Side-chain replacements in a nanobody against a bacterial WYL domain protein

The target was a bacterial WYL domain-containing protein, or possibly a single domain of it. Its site spanned strands and loops, mixing nonpolar side chains with arginines and glutamates. All structures and outcomes here were computed, and none was measured.

Target sequence: MDRDIRRAIANKRLIELLYESKRRVAEPHDYGIQKGAAKLLVYQVGGESSSRIPGWKHLDVAKIERLVVLDQAFRGSRGAAHRHHKSWDVLFARVE

Starting nanobody: EVQLVESGGGLVQAGGSLRLSCVASGIIDDMDYLAWYRQPPGNERDWVATIVGGATFYADSVKGRFTVSRDNAKNTLYLQMNSLEPEDTATYYCWDVDADIWGQGTLVTVSS

Predicted complex (target, then binder):
Amino acid sequence: MDRDIRRAIANKRLIELLYESKRRVAEPHDYGIQKGAAKLLVYQVGGESSSRIPGWKHLDVAKIERLVVLDQAFRGSRGAAHRHHKSWDVLFARVE
Amino acid sequence: EVQLVESGGGLVQAGGSLRLSCVASGIIDDMDYLAWYRQPPGNERDWVATIVGGATFYADSVKGRFTVSRDNAKNTLYLQMNSLEPEDTATYYCWDVDADIWGQGTLVTVSS
Repeated sequence: MDRDIRRAIANKRLIELLYESKRRVAEPHDYGIQKGAAKLLVYQVGGESSSRIPGWKHLDVAKIERLVVLDQAFRGSRGAAHRHHKSWDVLFARVE
Repeated sequence: EVQLVESGGGLVQAGGSLRLSCVASGIIDDMDYLAWYRQPPGNERDWVATIVGGATFYADSVKGRFTVSRDNAKNTLYLQMNSLEPEDTATYYCWDVDADIWGQGTLVTVSS
């Protein structure tokens, strides 16, 4: 899973994942450690969620049940929205 | 800048069909990343479908009944809606996912 997340971010690929038993289609943006836990910041563009979509989701990587890197690409960073997610203890990858 | 205009909404009986159109203006060569959302009366906006590259993704509630297609020569995204049900009643919005631009919406009303 770690390798797939890093590749998806580096290559600007969409991901499909199962999180809290809900299928999600999202743009992976930031991947790293916050407060001792692996987190993945995504912009969810399709699928299901307990909160509104489209929008930013801050996922616990430990709760990702399945992740597939899609062949389809997105444009890259959504810019100013990254400024809302400012505190990483360790940043492994960030989309450009 | 991309502008999106939806059309094709209207009143239809349950079991019927409609085709919605979303016409894009501006530079669309990089616009292969589009979606349909809908907002039922008095409710929040729900995801319907996404087209990205050659791939399509559908909400479970519409899978098998709705089909997304695109005509690049006309800069148009389509939503073919078959076997319509009253719960499909909503304002339908086209969304350019990369540009983060929404259309104004087209109302679909499905009567029993």

Numbering ran sequentially along each chain, without antibody conventions. The nanobody faced the target with its three variable loops (CDR1 to CDR3) and part of its framework. Every replacement was in the nanobody, and each mutant was compared with the parent, meaning the best design up to then.

For the Asp100 to Gln mutant, in CDR3, the interface was predicted to bind no differently. Aspartate had only grazed the target's Arg78, whereas glutamine hydrogen-bonded to the target's Tyr43. A framework salt bridge to the target's Arg52 disappeared, perhaps offsetting the gain. The parent stayed.

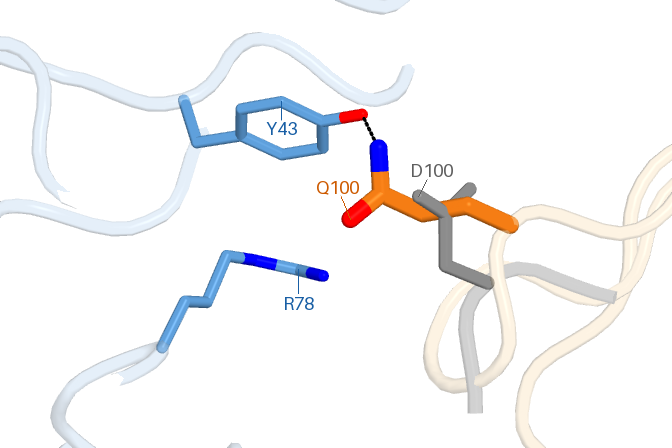
Asp100 to Gln near target Tyr43 and Arg78, with the old side chain gray, the new one orange and target residues blue. Here and below, any dashes link polar atoms that lie close in one sampled model; the description keeps to bonds found in a majority of the models.

For Val97 to Ile with Asp98 to Tyr, both in CDR3, predicted binding was higher. Isoleucine kept valine's contact with the target's Val45, though not its backbone hydrogen bond to Arg78. Tyrosine removed a negative charge near the target's Glu27 and lay against Phe74 as well as Arg75. Less repulsion and more nonpolar contact plausibly helped, but neither replacement was tested alone. This mutant became the parent.

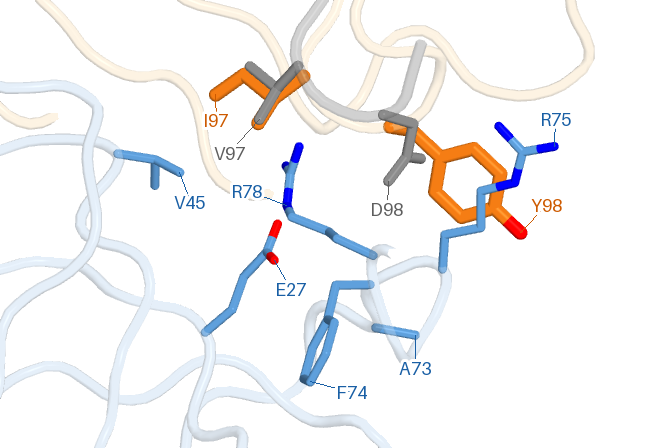
Val97 to Ile and Asp98 to Tyr near target Glu27, Val45, Phe74 and Arg75.

Following Ile97 to Tyr and Tyr98 to His, predicted affinity decreased sharply. The mutant had no reliable placement on the target and was dropped. A bulky ring may have fitted poorly beside the target's Val45, or histidine may have covered Phe74 less well.

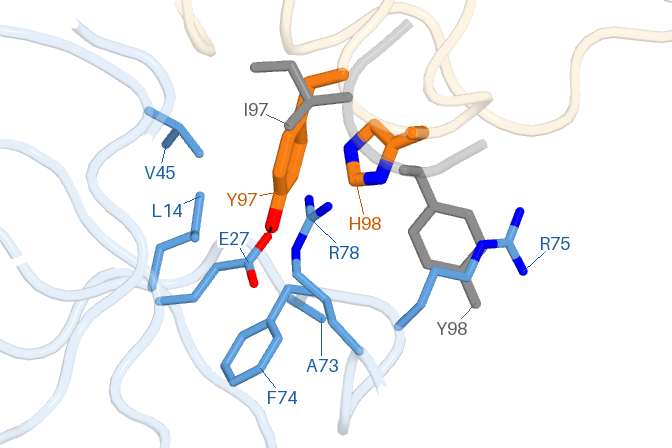
Ile97 to Tyr and Tyr98 to His near target Val45, Phe74 and Arg75.

With Asp32 to Tyr in CDR1, Ala55 to Ser in CDR2, and the reversions Ile97 to Val and Tyr98 to Asp, the modelled grip was much worse. All four residues made hydrogen bonds, to the target's Ala73, Gln72, Arg78 and Arg75 respectively. However, the nanobody's residues 33 and 98 both lost the target's Phe74, suggesting that polar contacts were poor compensation for covering this ring. The parent remained.

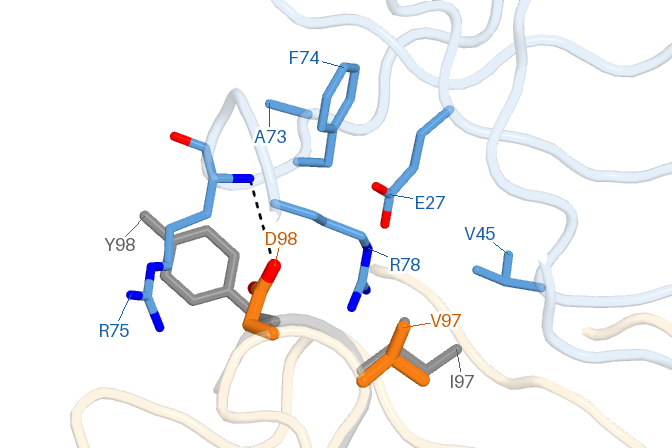
Ile97 to Val and Tyr98 to Asp near target Val45, Phe74, Arg75 and Arg78.

The model estimated that Val52 to Gln, in CDR2, greatly diminished binding. Valine had nestled against the target's Leu14 and Gln72, and the mutant had no dependable pose. A longer, polar side chain probably suited that spot badly, and valine stayed.

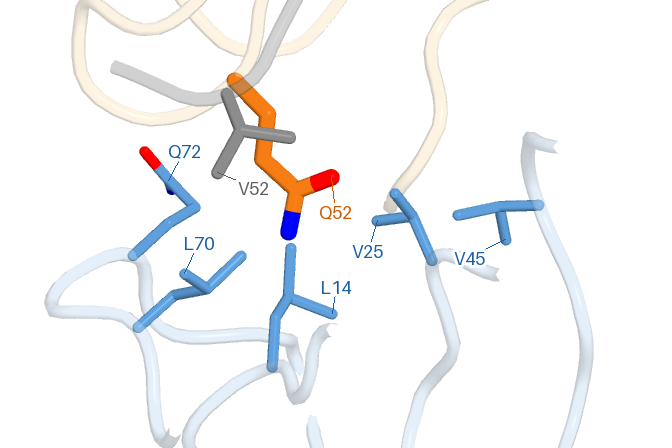
Val52 to Gln, laid onto the parent's pose, near target Leu14, Leu70 and Gln72.

Ile97 to Arg, within CDR3, was predicted to disfavor binding. Arginine formed a salt bridge with the target's Glu27 and leaned on Tyr43, but left Val45 and approached the positive Arg78. Repulsion and lost nonpolar contact apparently outweighed the ion pair, so isoleucine was kept.

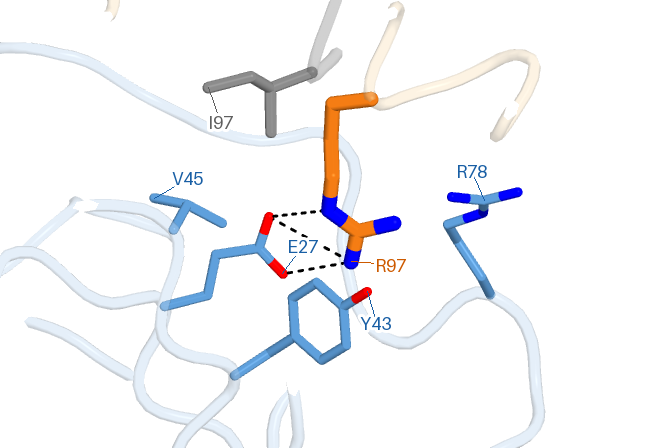
Ile97 to Arg near target Glu27, Tyr43, Val45 and Arg78.

The mutant with Gly53 to Glu, in CDR2, and Ile97 to Val was predicted to bind worse. Glycine's backbone hydrogen bond to the target's Gln72 gave way to glutamate packing there. Valine kept the target's Val45 and regained the bond to Arg78, while the nanobody's Tyr33 lost the target's Leu14. Either replacement could have been responsible, and neither was kept.

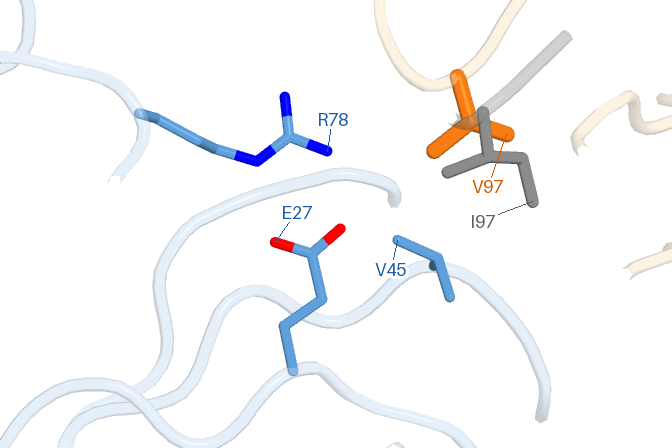
Ile97 to Val near target Glu27, Val45 and Arg78.

For Asp32 to Glu and Tyr33 to Phe in CDR1, with Ala99 to Ser and Asp100 to Ala in CDR3, predicted binding was far lower. No trustworthy complex emerged, and the parent stood. Phenylalanine lacked the hydroxyl that had bonded to the target's Glu27, and alanine could not keep this parent's salt bridge from Asp100 to the target's Arg78. Either loss may have mattered.

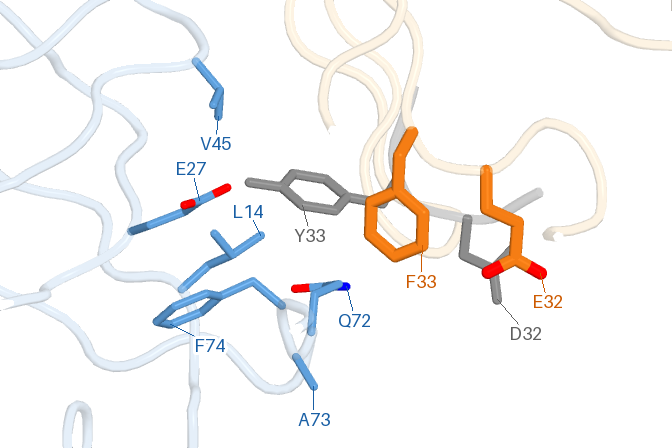
Tyr33 to Phe and Asp32 to Glu near target Leu14, Glu27, Gln72 and Phe74.

After Asp32 to Thr and Val52 to Leu, computed affinity fell steeply. The pose was uncertain, and the pair was discarded. Aspartate had scarcely reached the target's Gln72, so crowding by the larger leucine near the target's Leu14 was a plausible, unproven cause.

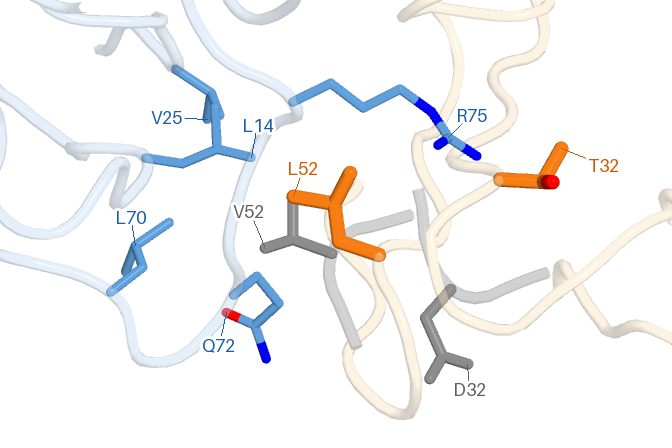
Val52 to Leu and Asp32 to Thr near target Leu14, Leu70 and Gln72.

With Tyr33 to Met and Gly53 to Ala, the nanobody was predicted to grip much worse. Methionine touched the target's Leu14, Gln72 and Ala73, but lost tyrosine's contacts with Val45 and Phe74 and its bond to Glu27. Alanine rested on the target's Gln72 without glycine's backbone bond. These losses probably added up, and the parent stayed.

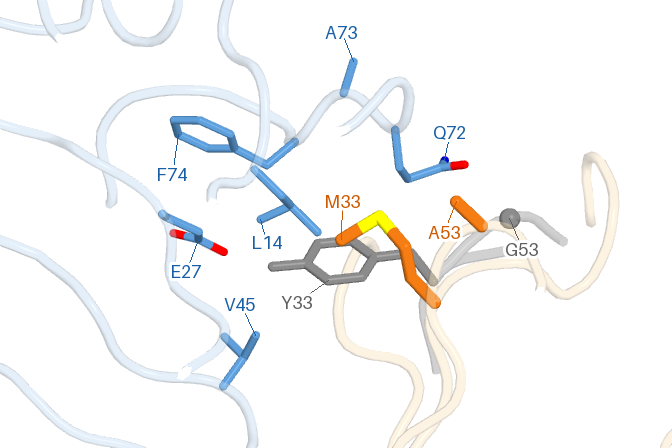
Tyr33 to Met and Gly53 to Ala near target Leu14, Glu27, Gln72 and Phe74.

By the model's estimate, Tyr98 to Leu greatly weakened binding. The mutant could not be placed with confidence. Tyrosine was retained, its flat ring presumably matching the target's Phe74 and Arg75 better than a branched hydrocarbon could.

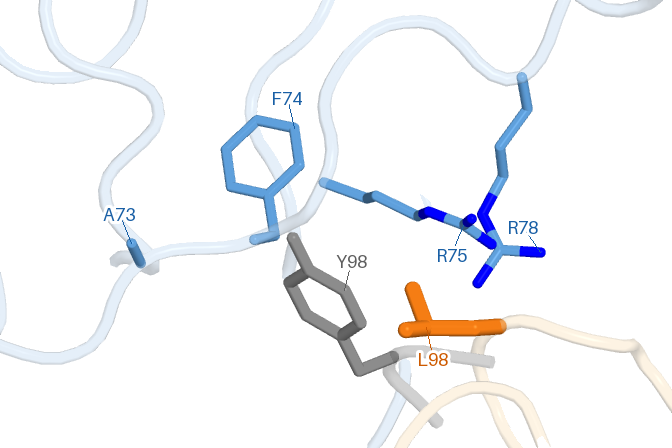
Tyr98 to Leu near target Ala73, Phe74 and Arg75.

Tyr33 to Asp was predicted to disfavor binding strongly. No convincing pose was found. Aspartate removed the ring from the target's Leu14, Val45 and Phe74, and would likely have been repelled by Glu27. It was not adopted.

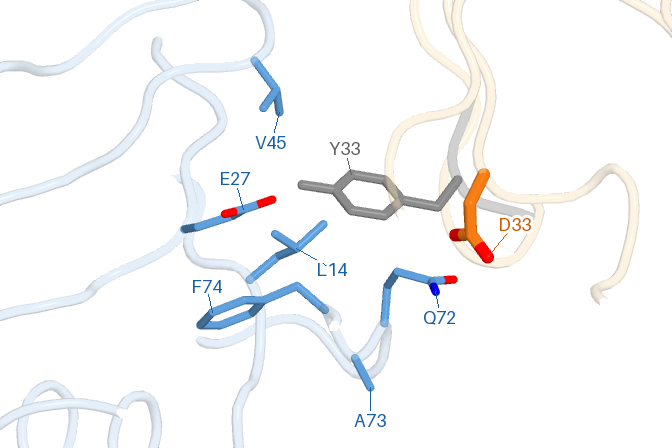
Tyr33 to Asp, laid onto the parent's pose, near target Leu14, Glu27, Val45 and Phe74.

For the Val52 to Phe mutant, the modelled interface bound far worse. It too lacked a credible pose, and valine stayed. Since polar and nonpolar enlargements had both fared badly, space beside the target's Leu14 and Gln72 seemed limited.

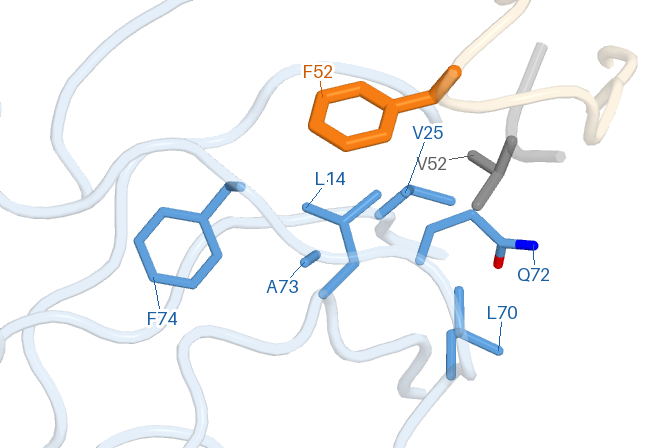
Val52 to Phe near target Leu14, Leu70 and Gln72.

For Ala55 to Ser alone, predicted binding was much higher. Neither residue touched the target consistently, although the nanobody's Ile97 gained a backbone hydrogen bond to the target's Arg78. The contacts did not explain so large a gain, which might have come from steadying CDR2. This mutant became the parent, showing that a useful replacement could be hidden in an unfavorable combination.

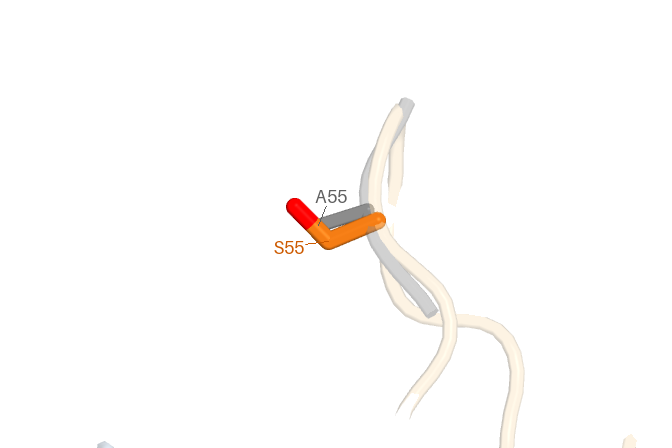
Ala55 to Ser, with no target residue close enough to be drawn.

Following Tyr33 to Arg, predicted affinity dropped markedly. Arginine bonded to the backbone of the target's Ala73 but did not pair with Glu27. Tyrosine's broad contact with the target's Leu14, Glu27, Val45, Gln72 and Phe74 vanished, probably accounting for the drop. The parent remained.

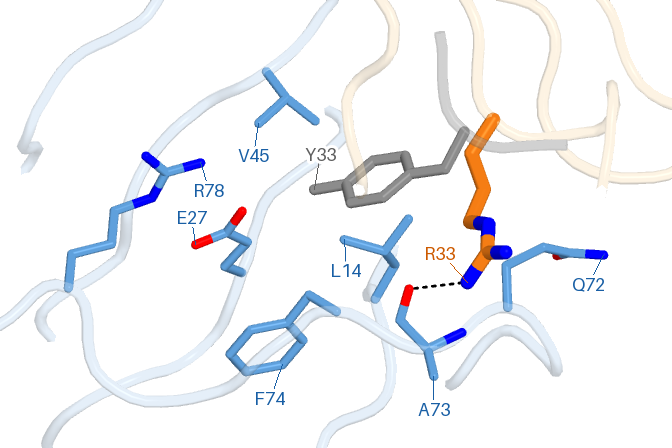
Tyr33 to Arg near target Leu14, Glu27, Ala73 and Phe74.

With Asp29 to Ser, Tyr33 to Arg and Leu34 to Met in CDR1, plus Phe57 to Leu in CDR2, the modelled grip was better. Arginine again bonded to the target's Ala73, but now also lay against Leu14 and Gln72, and the nanobody's Asp32 bonded to that glutamine. Leucine kept phenylalanine's contacts with the target's Arg23 and Val25 while losing Glu16. Residues 29 and 34 made no lasting contact, but may have reshaped CDR1 to accommodate arginine. No single replacement could be credited, and all four entered the new parent.

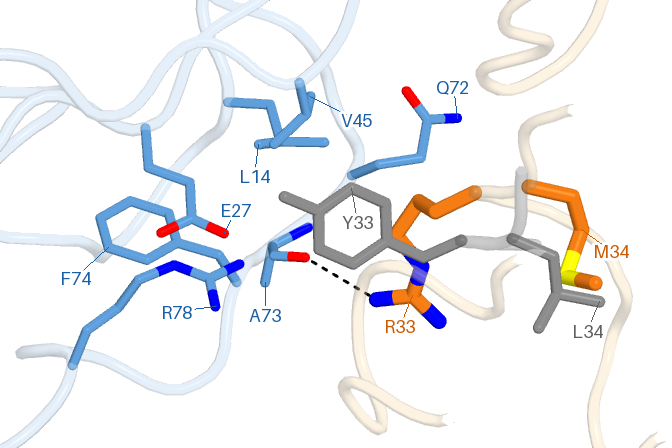
Tyr33 to Arg and Leu34 to Met near target Leu14, Gln72 and Ala73.

The model estimated that Gly53 to Glu with Tyr98 to His greatly reduced binding. Glutamate added packing and hydrogen bonds along the target's Leu70 to Gln72, but came near the negative Asp71. Histidine kept the target's Phe74 and Arg75 while losing Ala73, and the nanobody's Val52 lost the target's Leu14. Repulsion and looser packing may both have contributed. The pair was dropped.

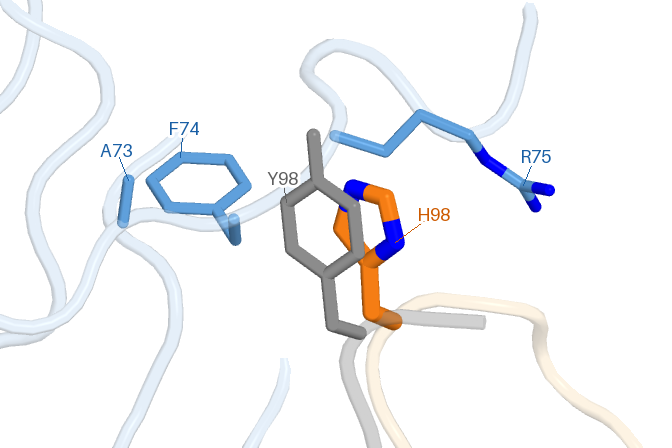
Tyr98 to His near target Ala73, Phe74 and Arg75.

Val52 to Asn, together with the reversions Arg33 to Tyr, Ile97 to Val and Tyr98 to Asp, was predicted to disfavor binding. The pose shifted, and tyrosine regained the target's Glu27 and Phe74. Asparagine bonded to the target's Ala73 but left Leu14 and Leu70, residue 97 left Val45, and residue 98 left Phe74. Trading nonpolar contact for hydrogen bonds again appeared costly, and the parent stayed.

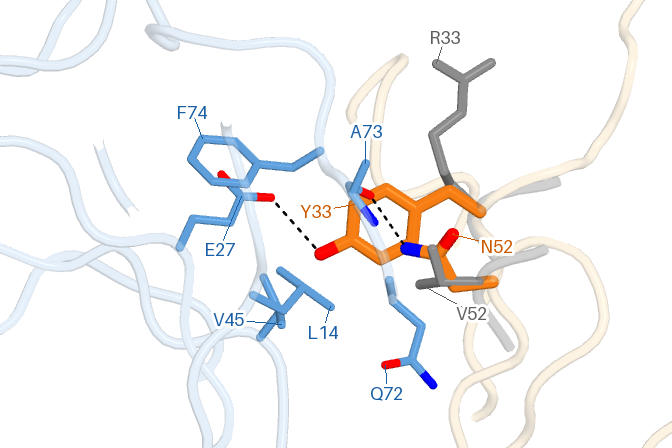
Arg33 to Tyr and Val52 to Asn near target Leu14, Glu27, Ala73 and Phe74, with the parent laid onto the new pose.

The mutant with Asp32 to Glu and Ser55 to His was predicted to bind about the same. Glutamate preserved the hydrogen bond to the target's Gln72 but not the packing, while histidine bonded to the target's Glu16, which serine had only brushed. These small changes may have cancelled, and the parent was kept.

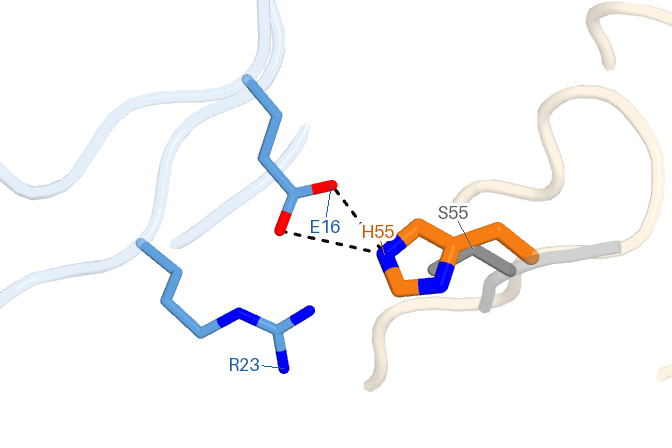
Ser55 to His near target Glu16 and Arg23.

The best design overall therefore carried Ser29, Arg33, Met34, Ser55, Leu57, Ile97 and Tyr98. It was predicted to bind far better than the starting nanobody, with a confidently modelled interface.

Final nanobody: EVQLVESGGGLVQAGGSLRLSCVASGIISDMDRMAWYRQPPGNERDWVATIVGGSTLYADSVKGRFTVSRDNAKNTLYLQMNSLEPEDTATYYCWDIYADIWGQGTLVTVSS

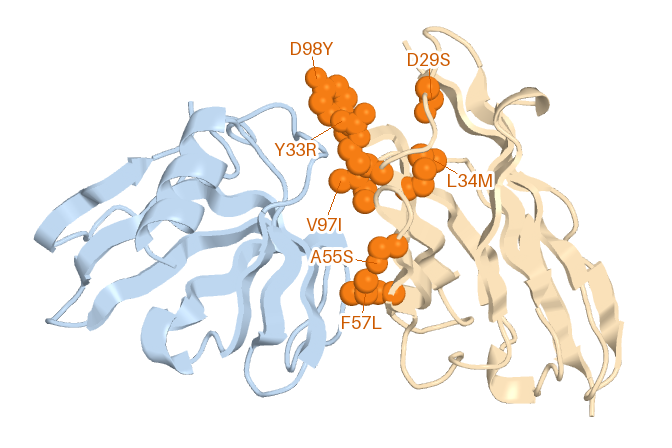
The final complex, with the target pale blue, the nanobody pale orange and side chains that differ from the start as orange spheres.

For this target, the predictions favored compact valine at nanobody position 52 against the target's Leu14, branched isoleucine at 97 against Val45, and tyrosine at 98 across Phe74 and Arg75. Position 33 suited tyrosine, or arginine only alongside the replacements at 29, 34 and 57. Serine was preferred to alanine at 55, and glycine at 53 was never bettered. Around these, the nanobody's Tyr37, Trp47, Trp95 and Trp102 covered the target from Val45 to Pro54, while its Glu44 and Asp100 paired with the target's Arg52 and Arg78. The predictions argued against enlarging residue 52, placing acid near the target's Glu27 or arginine near its Arg78, and giving up nonpolar packing merely to add hydrogen bonds.